Nanobody variants against a DUF1987 domain-containing protein

The starting design is a 121-residue nanobody that sets all three of its CDR loops against a surface made mostly of β-strands. Its target is a DUF1987 domain-containing protein from Bacteroidota, possibly a single domain of it. All structures and binding effects here are inferred by computation, not observed in experiments.

Target sequence: MEPLYIEGTDESPEIILDKSAGNFEFKGKSLPEDVKAFYNPVLEWLDGYIANPNPDTVVNFRMDYFNSASAKQIMDILTCFEKVYQKGNDVLIRWHFASDDEDMEDAGASYEGIVDLPIELIAY

Starting nanobody: EVQLVESGGGVVQPGGSLRLSCAASGFNLRILIMYWYRQAAGIERELIASIIGGRYTRYVKSVKGRFTISRDNSENTMYLQMNSLRAEDTGLYYCATLTTEPGSYLPEKHWGQGTLVTVSS

Predicted complex (target, then binder):
């Protein structure tokens, strides 16, 4: 399964999805003009990953900001990882937030309340 | 630098119980997931239980209901309570951890040396 790498911009996050390296990262800002077009390749990659996942999946989110359209896509991404977890594999979401960013902390806590996934909230 | 030390293995009759311990140590130790694996003679090492954050536990079917994994976060120590032991539970039991270092997103897996469990009549 080939890795997916998306270079970050001022308006879209850096994304690394690499099964063989065990590297799953989402970081930066997310306010793309066409949110569905931006995230569709990510969701397609994850659909392929669900079919044959690693026994352990550790995912790091370090988002500086994301709009409500992106929040919905992040929920879909987390649902993909929830499916991996439901198949009997271990999954851990590491949700990083700046210690003075209450909105980002609250976003992570909200996702933790919705999905059946281990989510660790990490202040930096 | 991460060191894992298992203890509690021994010889026990079928239907008996054992409690295994795994103590983890190291500088800047950040444990993400802790595991128990076992290896019977001539068979590849198999995952039997895992624990995340002291509360998210998983077991393979062959041990579910008989084995309980738990963690003492204050001492970075994990336990495996093994009840209703069977001859097929005989093997070398390994502790493993998935850890990370500060500033790194890449997790690393570390292994103990194993503790022997023998279930014989």
């Amino acid at each position: 399964m080939e890795p997916l790498y998306i270079e970050g911009t001022d308006e879209s996050p850096e994304i690394i999805l690499d099964k063989s390296a065990g590297n799953f990262e989402f970081k930066g800002k997310s306010l793309p003009e066409d949110v569905k077009a931006f995230y569709n390749p990510v969701l397609e990659w994850l659909d392929g990953y669900i079919a044959n996942p690693n026994p352990d999946t550790v995912v790091n989110f370090r988002m500086d900001y994301f709009n409500s359209a992106s929040a919905k896509q992040i929920m879909d991404i987390l649902t993909c990882f929830e499916k991996v977890y439901q198949k009997g594999n271990d999954v851990l979401i590491r949700w990083h937030f700046a210690s003075d960013d209450e909105d980002m902390e609250d976003a992570g806590a909200s996702y933790e309340g919705i999905v059946d996934l281990p989510i660790e909230l990490i202040a930096y | 630098e991460v060191q894992l030390v298992e203890s509690g293995g021994g010889v026990v009759q079928p239907g008996g119980s054992l409690r295994l311990s795994c103590a983890a140590s190291g500088f800047n130790l950040r444990i993400l997931i802790m595991y128990w694996y076992r290896q019977a003679a001539g068979i590849e090492r198999e995952l039997i239980a895992s624990i995340i954050g002291g509360r998210y536990t998983r077991y393979v079917k062959s041990v579910k209901g008989r084995f309980t994994i738990s963690r003492d976060n204050s001492e970075n120590t994990m336990y495996l309570q093994m009840n209703s032991l069977r001859a097929e539970d005989t093997g070398l039991y390994y502790c493993a951890t998935l850890t990370t270092e500060p500033g790194s997103y890449l997790p690393e897996k570390h292994w103990g040396q194993g503790t022997l469990v023998t279930v014989s009549s």

Numbering runs sequentially along each chain, with no antibody scheme. In CDR1, L32 rests against target V58, L92 and R94, and Y35 hydrogen-bonds to target D56. In CDR2, S50 hydrogen-bonds to target D90, I52 and Y56 meet target P118, and R58 bonds to the backbone of target Y85. In CDR3, Y105 lies against target E25 and N60, L106 touches target N23, P107 touches target V58, and K109 forms a salt bridge with target D56. Each variant is made from, and compared with, the best design so far, called the reference.

Within the binder, the L32I mutation sharply decreases predicted affinity for the target. Leucine fits against target V58, L92 and R94, whereas the isoleucine variant cannot be placed reliably. The two side chains are equal in size and similarly hydrophobic, so shape probably matters here.

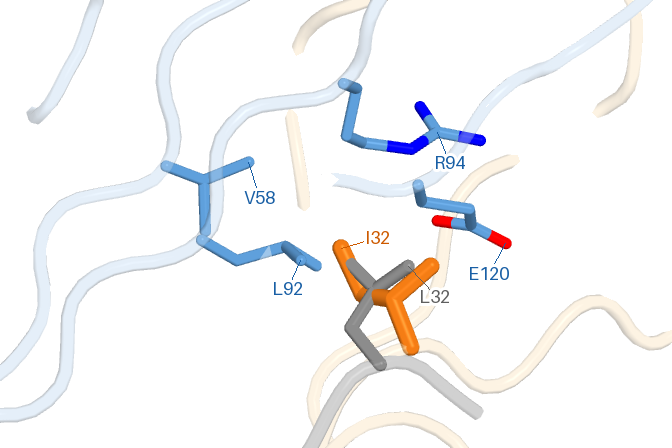
Binder L32I beside target V58, L92 and R94, with the old side chain in gray, the new one in orange and target residues in blue. These views use one predicted model apiece and draw its polar contacts as dashes; some don't hold up in repeat predictions, and the text doesn't count them.

For the Y105F variant, the predicted binding affinity improves. The tyrosine's hydrogen bond to target R62 goes, but phenylalanine lies against target E25, K27, N60, R62 and H96, and its backbone hydrogen-bonds to N60. Shedding the hydroxyl may let the ring settle more fully among these side chains. This variant becomes the reference.

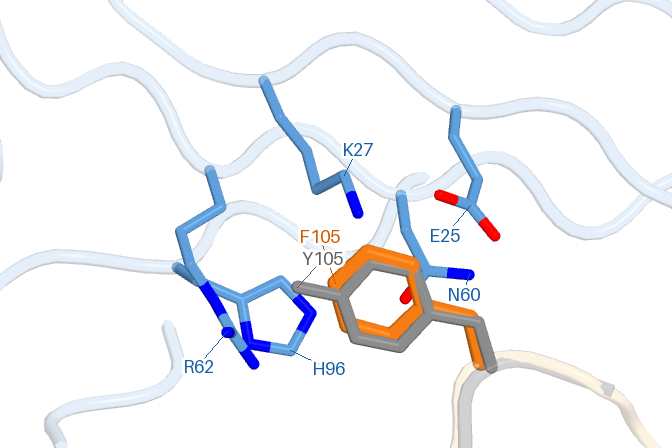
Binder Y105F among target E25, K27, N60, R62 and H96.

The likely effect of I52T/Y56F is that binding gets much weaker. Binder position 52 keeps target L92 and P118 but loses D90, while F56 adds target Y85 and L117 to its P118 contact. Elsewhere, binder F105 loses target K27. A smaller, more polar threonine may cover the hydrophobic patch poorly, though the missing tyrosine hydroxyl could also be responsible.

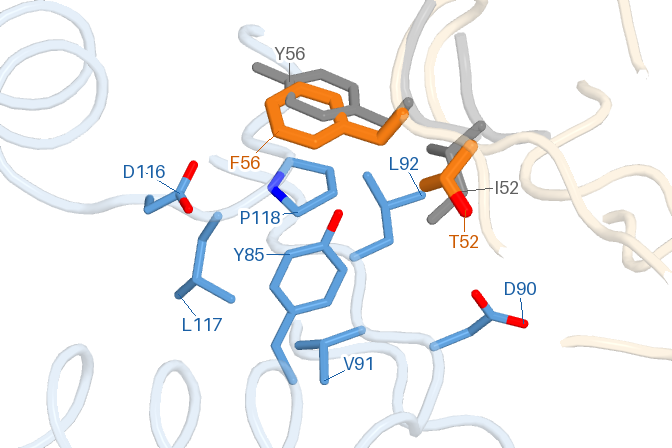
Binder I52T/Y56F with target Y85, D90, L92, L117 and P118.

There is reason to expect that Y56L makes binding to the target far weaker. Tyrosine leans on target P118, and with leucine no dependable binding arrangement emerges. Aromatic rings stack well against proline, which may be what leucine fails to supply.

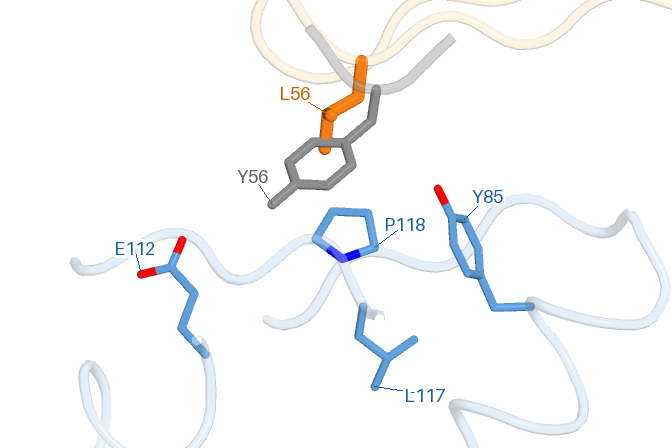
Binder Y56L near target Y85, L117 and P118.

Due to L98R/T100Y, the modelled interaction is severely undermined. In the reference, L98 only grazes target D56 and V58, and T100 grazes target R94. The variant's position on the target is uncertain, perhaps because one or both larger side chains lack room.

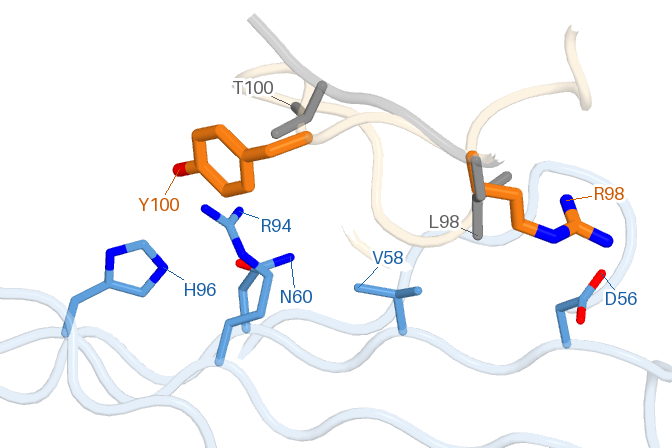
Binder L98R/T100Y overlaid on the reference pose, with target D56, V58 and R94.

S50M is expected to weaken the complex with the target greatly. Serine hydrogen-bonds to target D90, and the methionine variant finds no convincing fit. Both the loss of the hydroxyl and the added bulk beside a carboxylate are plausible causes.

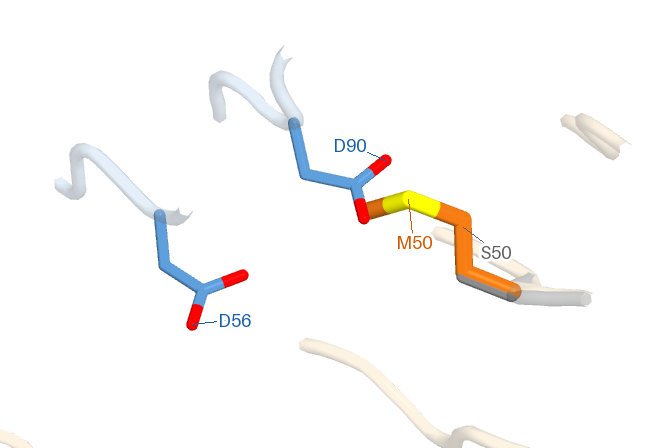
Binder S50M overlaid on the reference pose, with target D56 and D90.

Within the binder, the R30I/L106K change does not appreciably alter predicted affinity. R30 puts a positive charge close to target R94, which isoleucine merely brushes. L106 touches target N23, while lysine makes no lasting contact. Relief of repulsion may offset the lost contact, or neither may matter much. The reference still carries only Y105F.

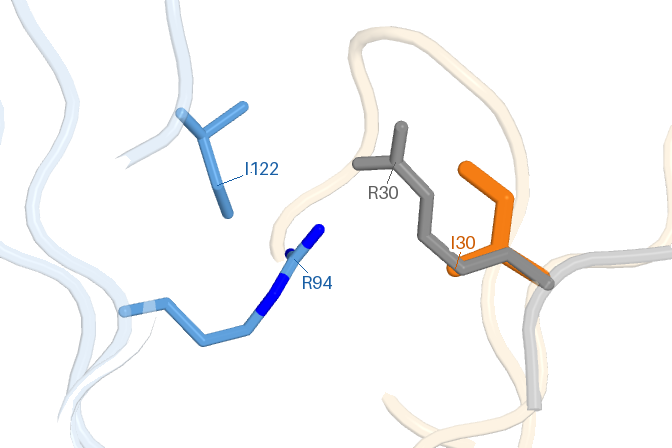
The binder's R30I mutation near target R94 and I122.

For the Y56R variant, the computed binding affinity declines steeply. The ring that meets target P118 is removed, and the complex is no longer well defined. Since leucine fares badly too, the likely requirement is an aromatic face, which neither replacement offers.

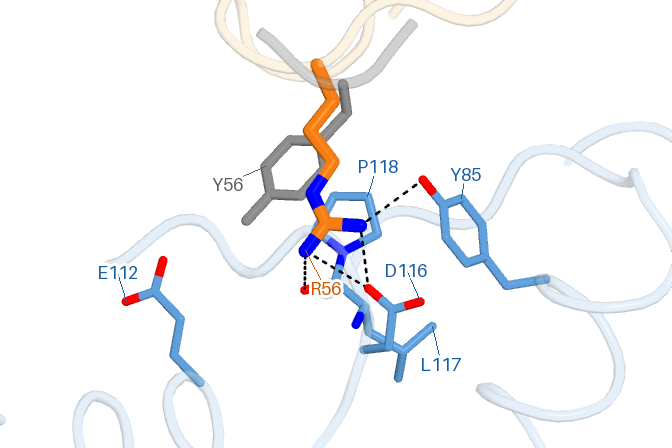
Binder Y56R with target Y85, E112, D116 and P118.

The likely effect of R58S is that binding gets much weaker. Arginine hydrogen-bonds to the backbone of target Y85 and lies along Y85 and G88, while serine holds no consistent contact. It is probably too short to reach this helix and the loop that follows.

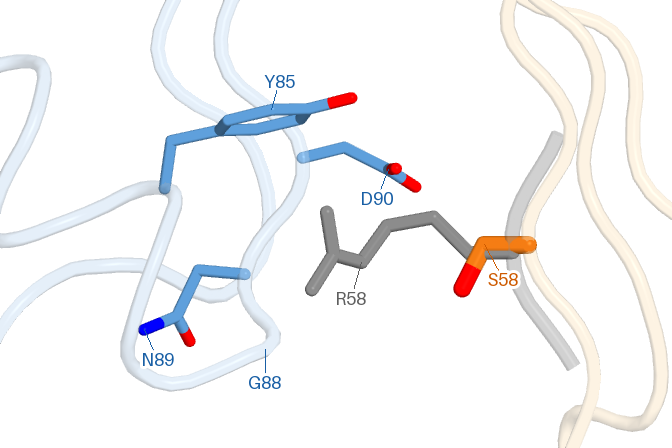
Binder R58S facing target Y85, G88 and N89.

There is reason to expect that F105Q makes binding far weaker. Phenylalanine spans target E25, K27, N60, R62 and H96, but with glutamine the nanobody has no trustworthy placement. Although these neighbours are polar, they appear to suit a broad, flat ring better than a flexible amide.

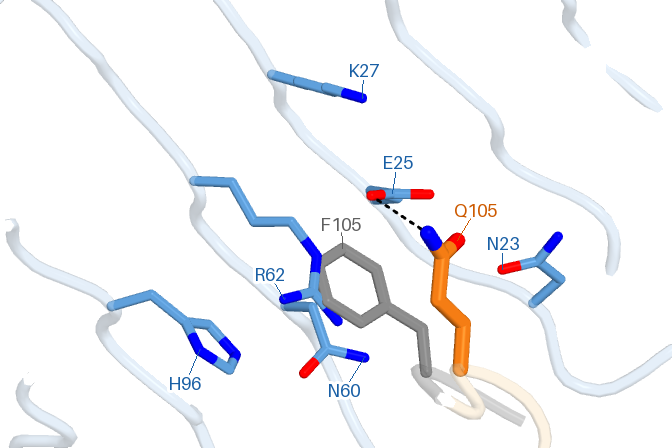
Binder F105Q among target E25, K27, N60, R62 and H96.

Due to S50T, the predicted interaction is undermined. Threonine keeps the hydrogen bond to target D90 and also presses against that residue, so the contacts do not explain the decline. Together with the larger loss for methionine, it suggests that there is little spare room here.

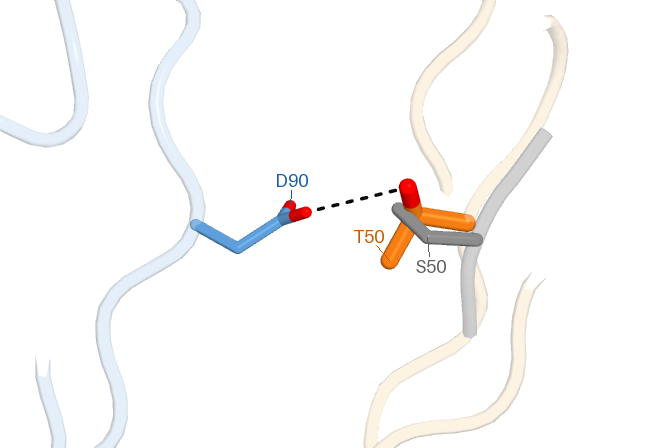
Binder S50T beside target D90.

Y35R/L98H is expected to weaken the complex substantially. Y35 both touches and hydrogen-bonds to target D56, and L98 skims target D56 and V58. Arginine could in principle pair with the aspartate, but the variant yields no reliable structure of the complex, and the effects of the two mutations cannot be separated.

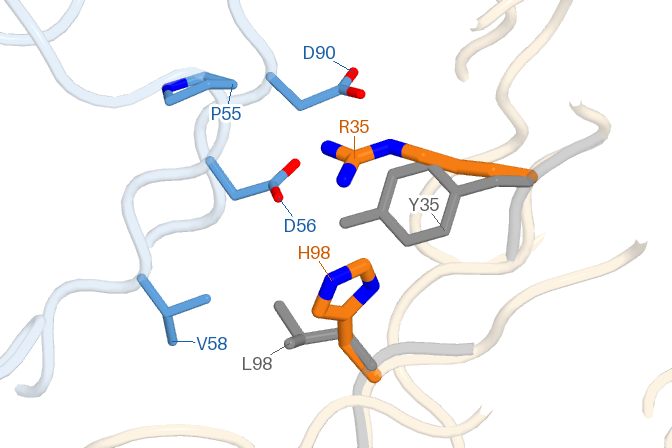
Binder Y35R/L98H overlaid on the reference pose, with target P55, D56, V58 and D90.

Within the binder, the I52Y/R58Y change greatly decreases modelled affinity. I52 nestles against target D90, L92 and P118, and R58 reaches target Y85 and G88. Where the double mutant would sit is unclear. A ring may crowd the first site, fail to replace arginine's backbone bond at the second, or both.

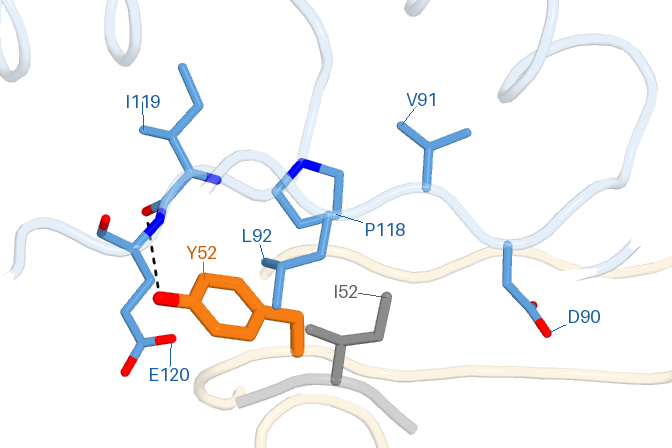
The binder's I52Y mutation with target D90, L92 and P118.

For the R30P/L32V variant, the predicted affinity declines sharply. The like-charge pairing of binder R30 with target R94 is removed, but so is the leucine that meets target V58, L92 and R94, and no clear binding mode remains. Valine may be too short, and proline may distort CDR1.

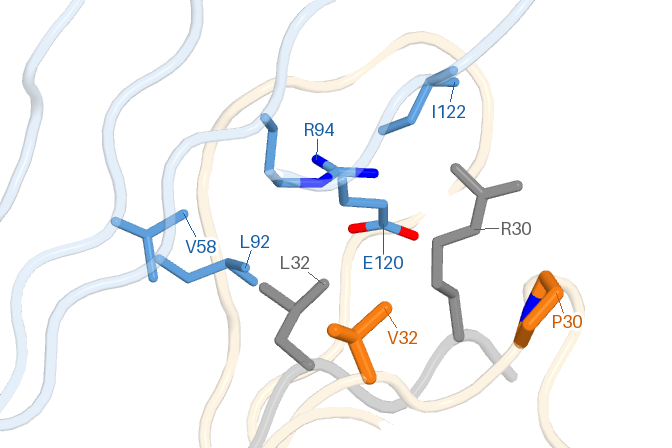
Binder R30P/L32V near target V58, L92, R94 and I122.

The likely effect of L32E/R58N is that binding gets far weaker. The new contacts cannot be assigned with confidence. Glutamate would bring a charge to the hydrophobic target residues V58 and L92, and asparagine probably falls short of the target Y85 backbone that arginine reaches. Either could account for the loss.

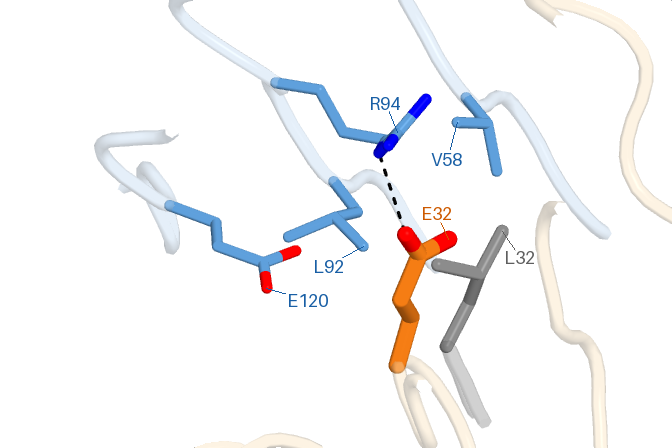
The binder's L32E mutation with target V58, L92, R94 and E120.

There is reason to expect that R30I/K109R makes binding to the target stronger. Isoleucine lightly touches target R94 in place of a like charge, and arginine preserves the lysine's salt bridge to target D56. Binder F105 loses target K27, so that contact seems dispensable. Less repulsion or better salt-bridge geometry could explain the gain, but neither mutation is tested alone. Both join Y105F in the reference.

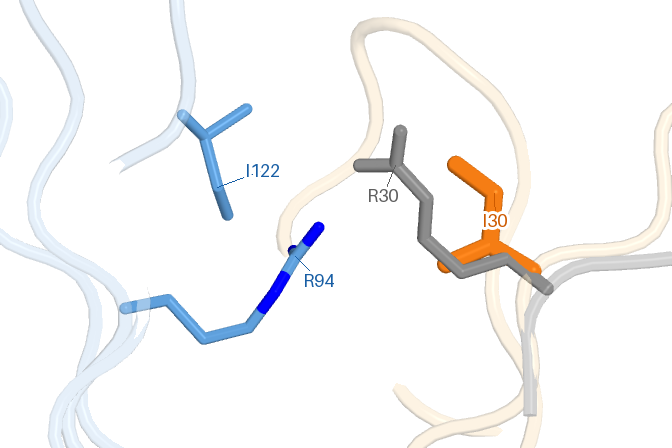
The binder's R30I mutation beside target R94 and I122.

Due to G53L, the modelled interaction is reinforced. Glycine has no persistent contact with the target, whereas leucine reaches target L92, P118 and E120. It probably extends the hydrophobic cover that binder I52 gives to the same patch. The mutation is kept.

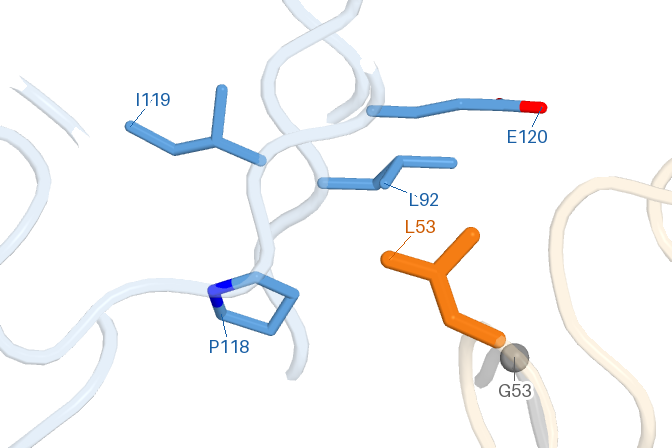
Binder G53L with target L92, P118 and E120.

The best design overall is R30I/G53L/Y105F/K109R. It is predicted to bind far better than the starting nanobody, and its interface is modelled with confidence.

Final sequence: EVQLVESGGGVVQPGGSLRLSCAASGFNLIILIMYWYRQAAGIERELIASIILGRYTRYVKSVKGRFTISRDNSENTMYLQMNSLRAEDTGLYYCATLTTEPGSFLPERHWGQGTLVTVSS

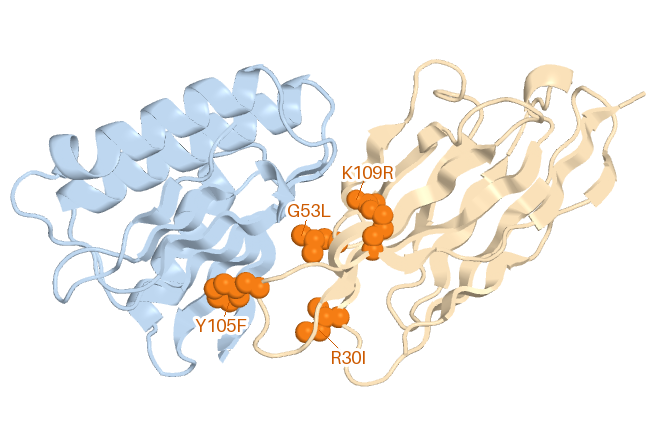
The whole final complex, with the target in pale blue, the binder in pale orange and the side chains of R30I/G53L/Y105F/K109R as orange spheres.

The predictions favor a binder that covers target V58, L92 and P118 with closely fitting hydrophobic side chains: leucine at binder positions 32 and 53, isoleucine at 52 and the tyrosine ring at 56. At binder position 105 they favor phenylalanine, lying across target E25, N60, R62 and H96, over tyrosine and especially over glutamine.

Around these contacts, the favored design answers the target's polar groups. Binder Y35 and a positive residue at 109 engage target D56, the small S50 bonds to target D90, and the long R58 reaches the backbone of target Y85 and N89. An uncharged residue at binder position 30, near target R94, shows a predicted benefit only when paired with K109R.

The predictions argue against β-branching at binder position 32, extra bulk at 50, loss of the ring at 56 or 105, a short side chain at 58, and enlarging 98 and 100 together. Even conservative swaps at established contacts can be costly, while a hydrophobic side chain added next to them, as at 53, can improve predicted binding.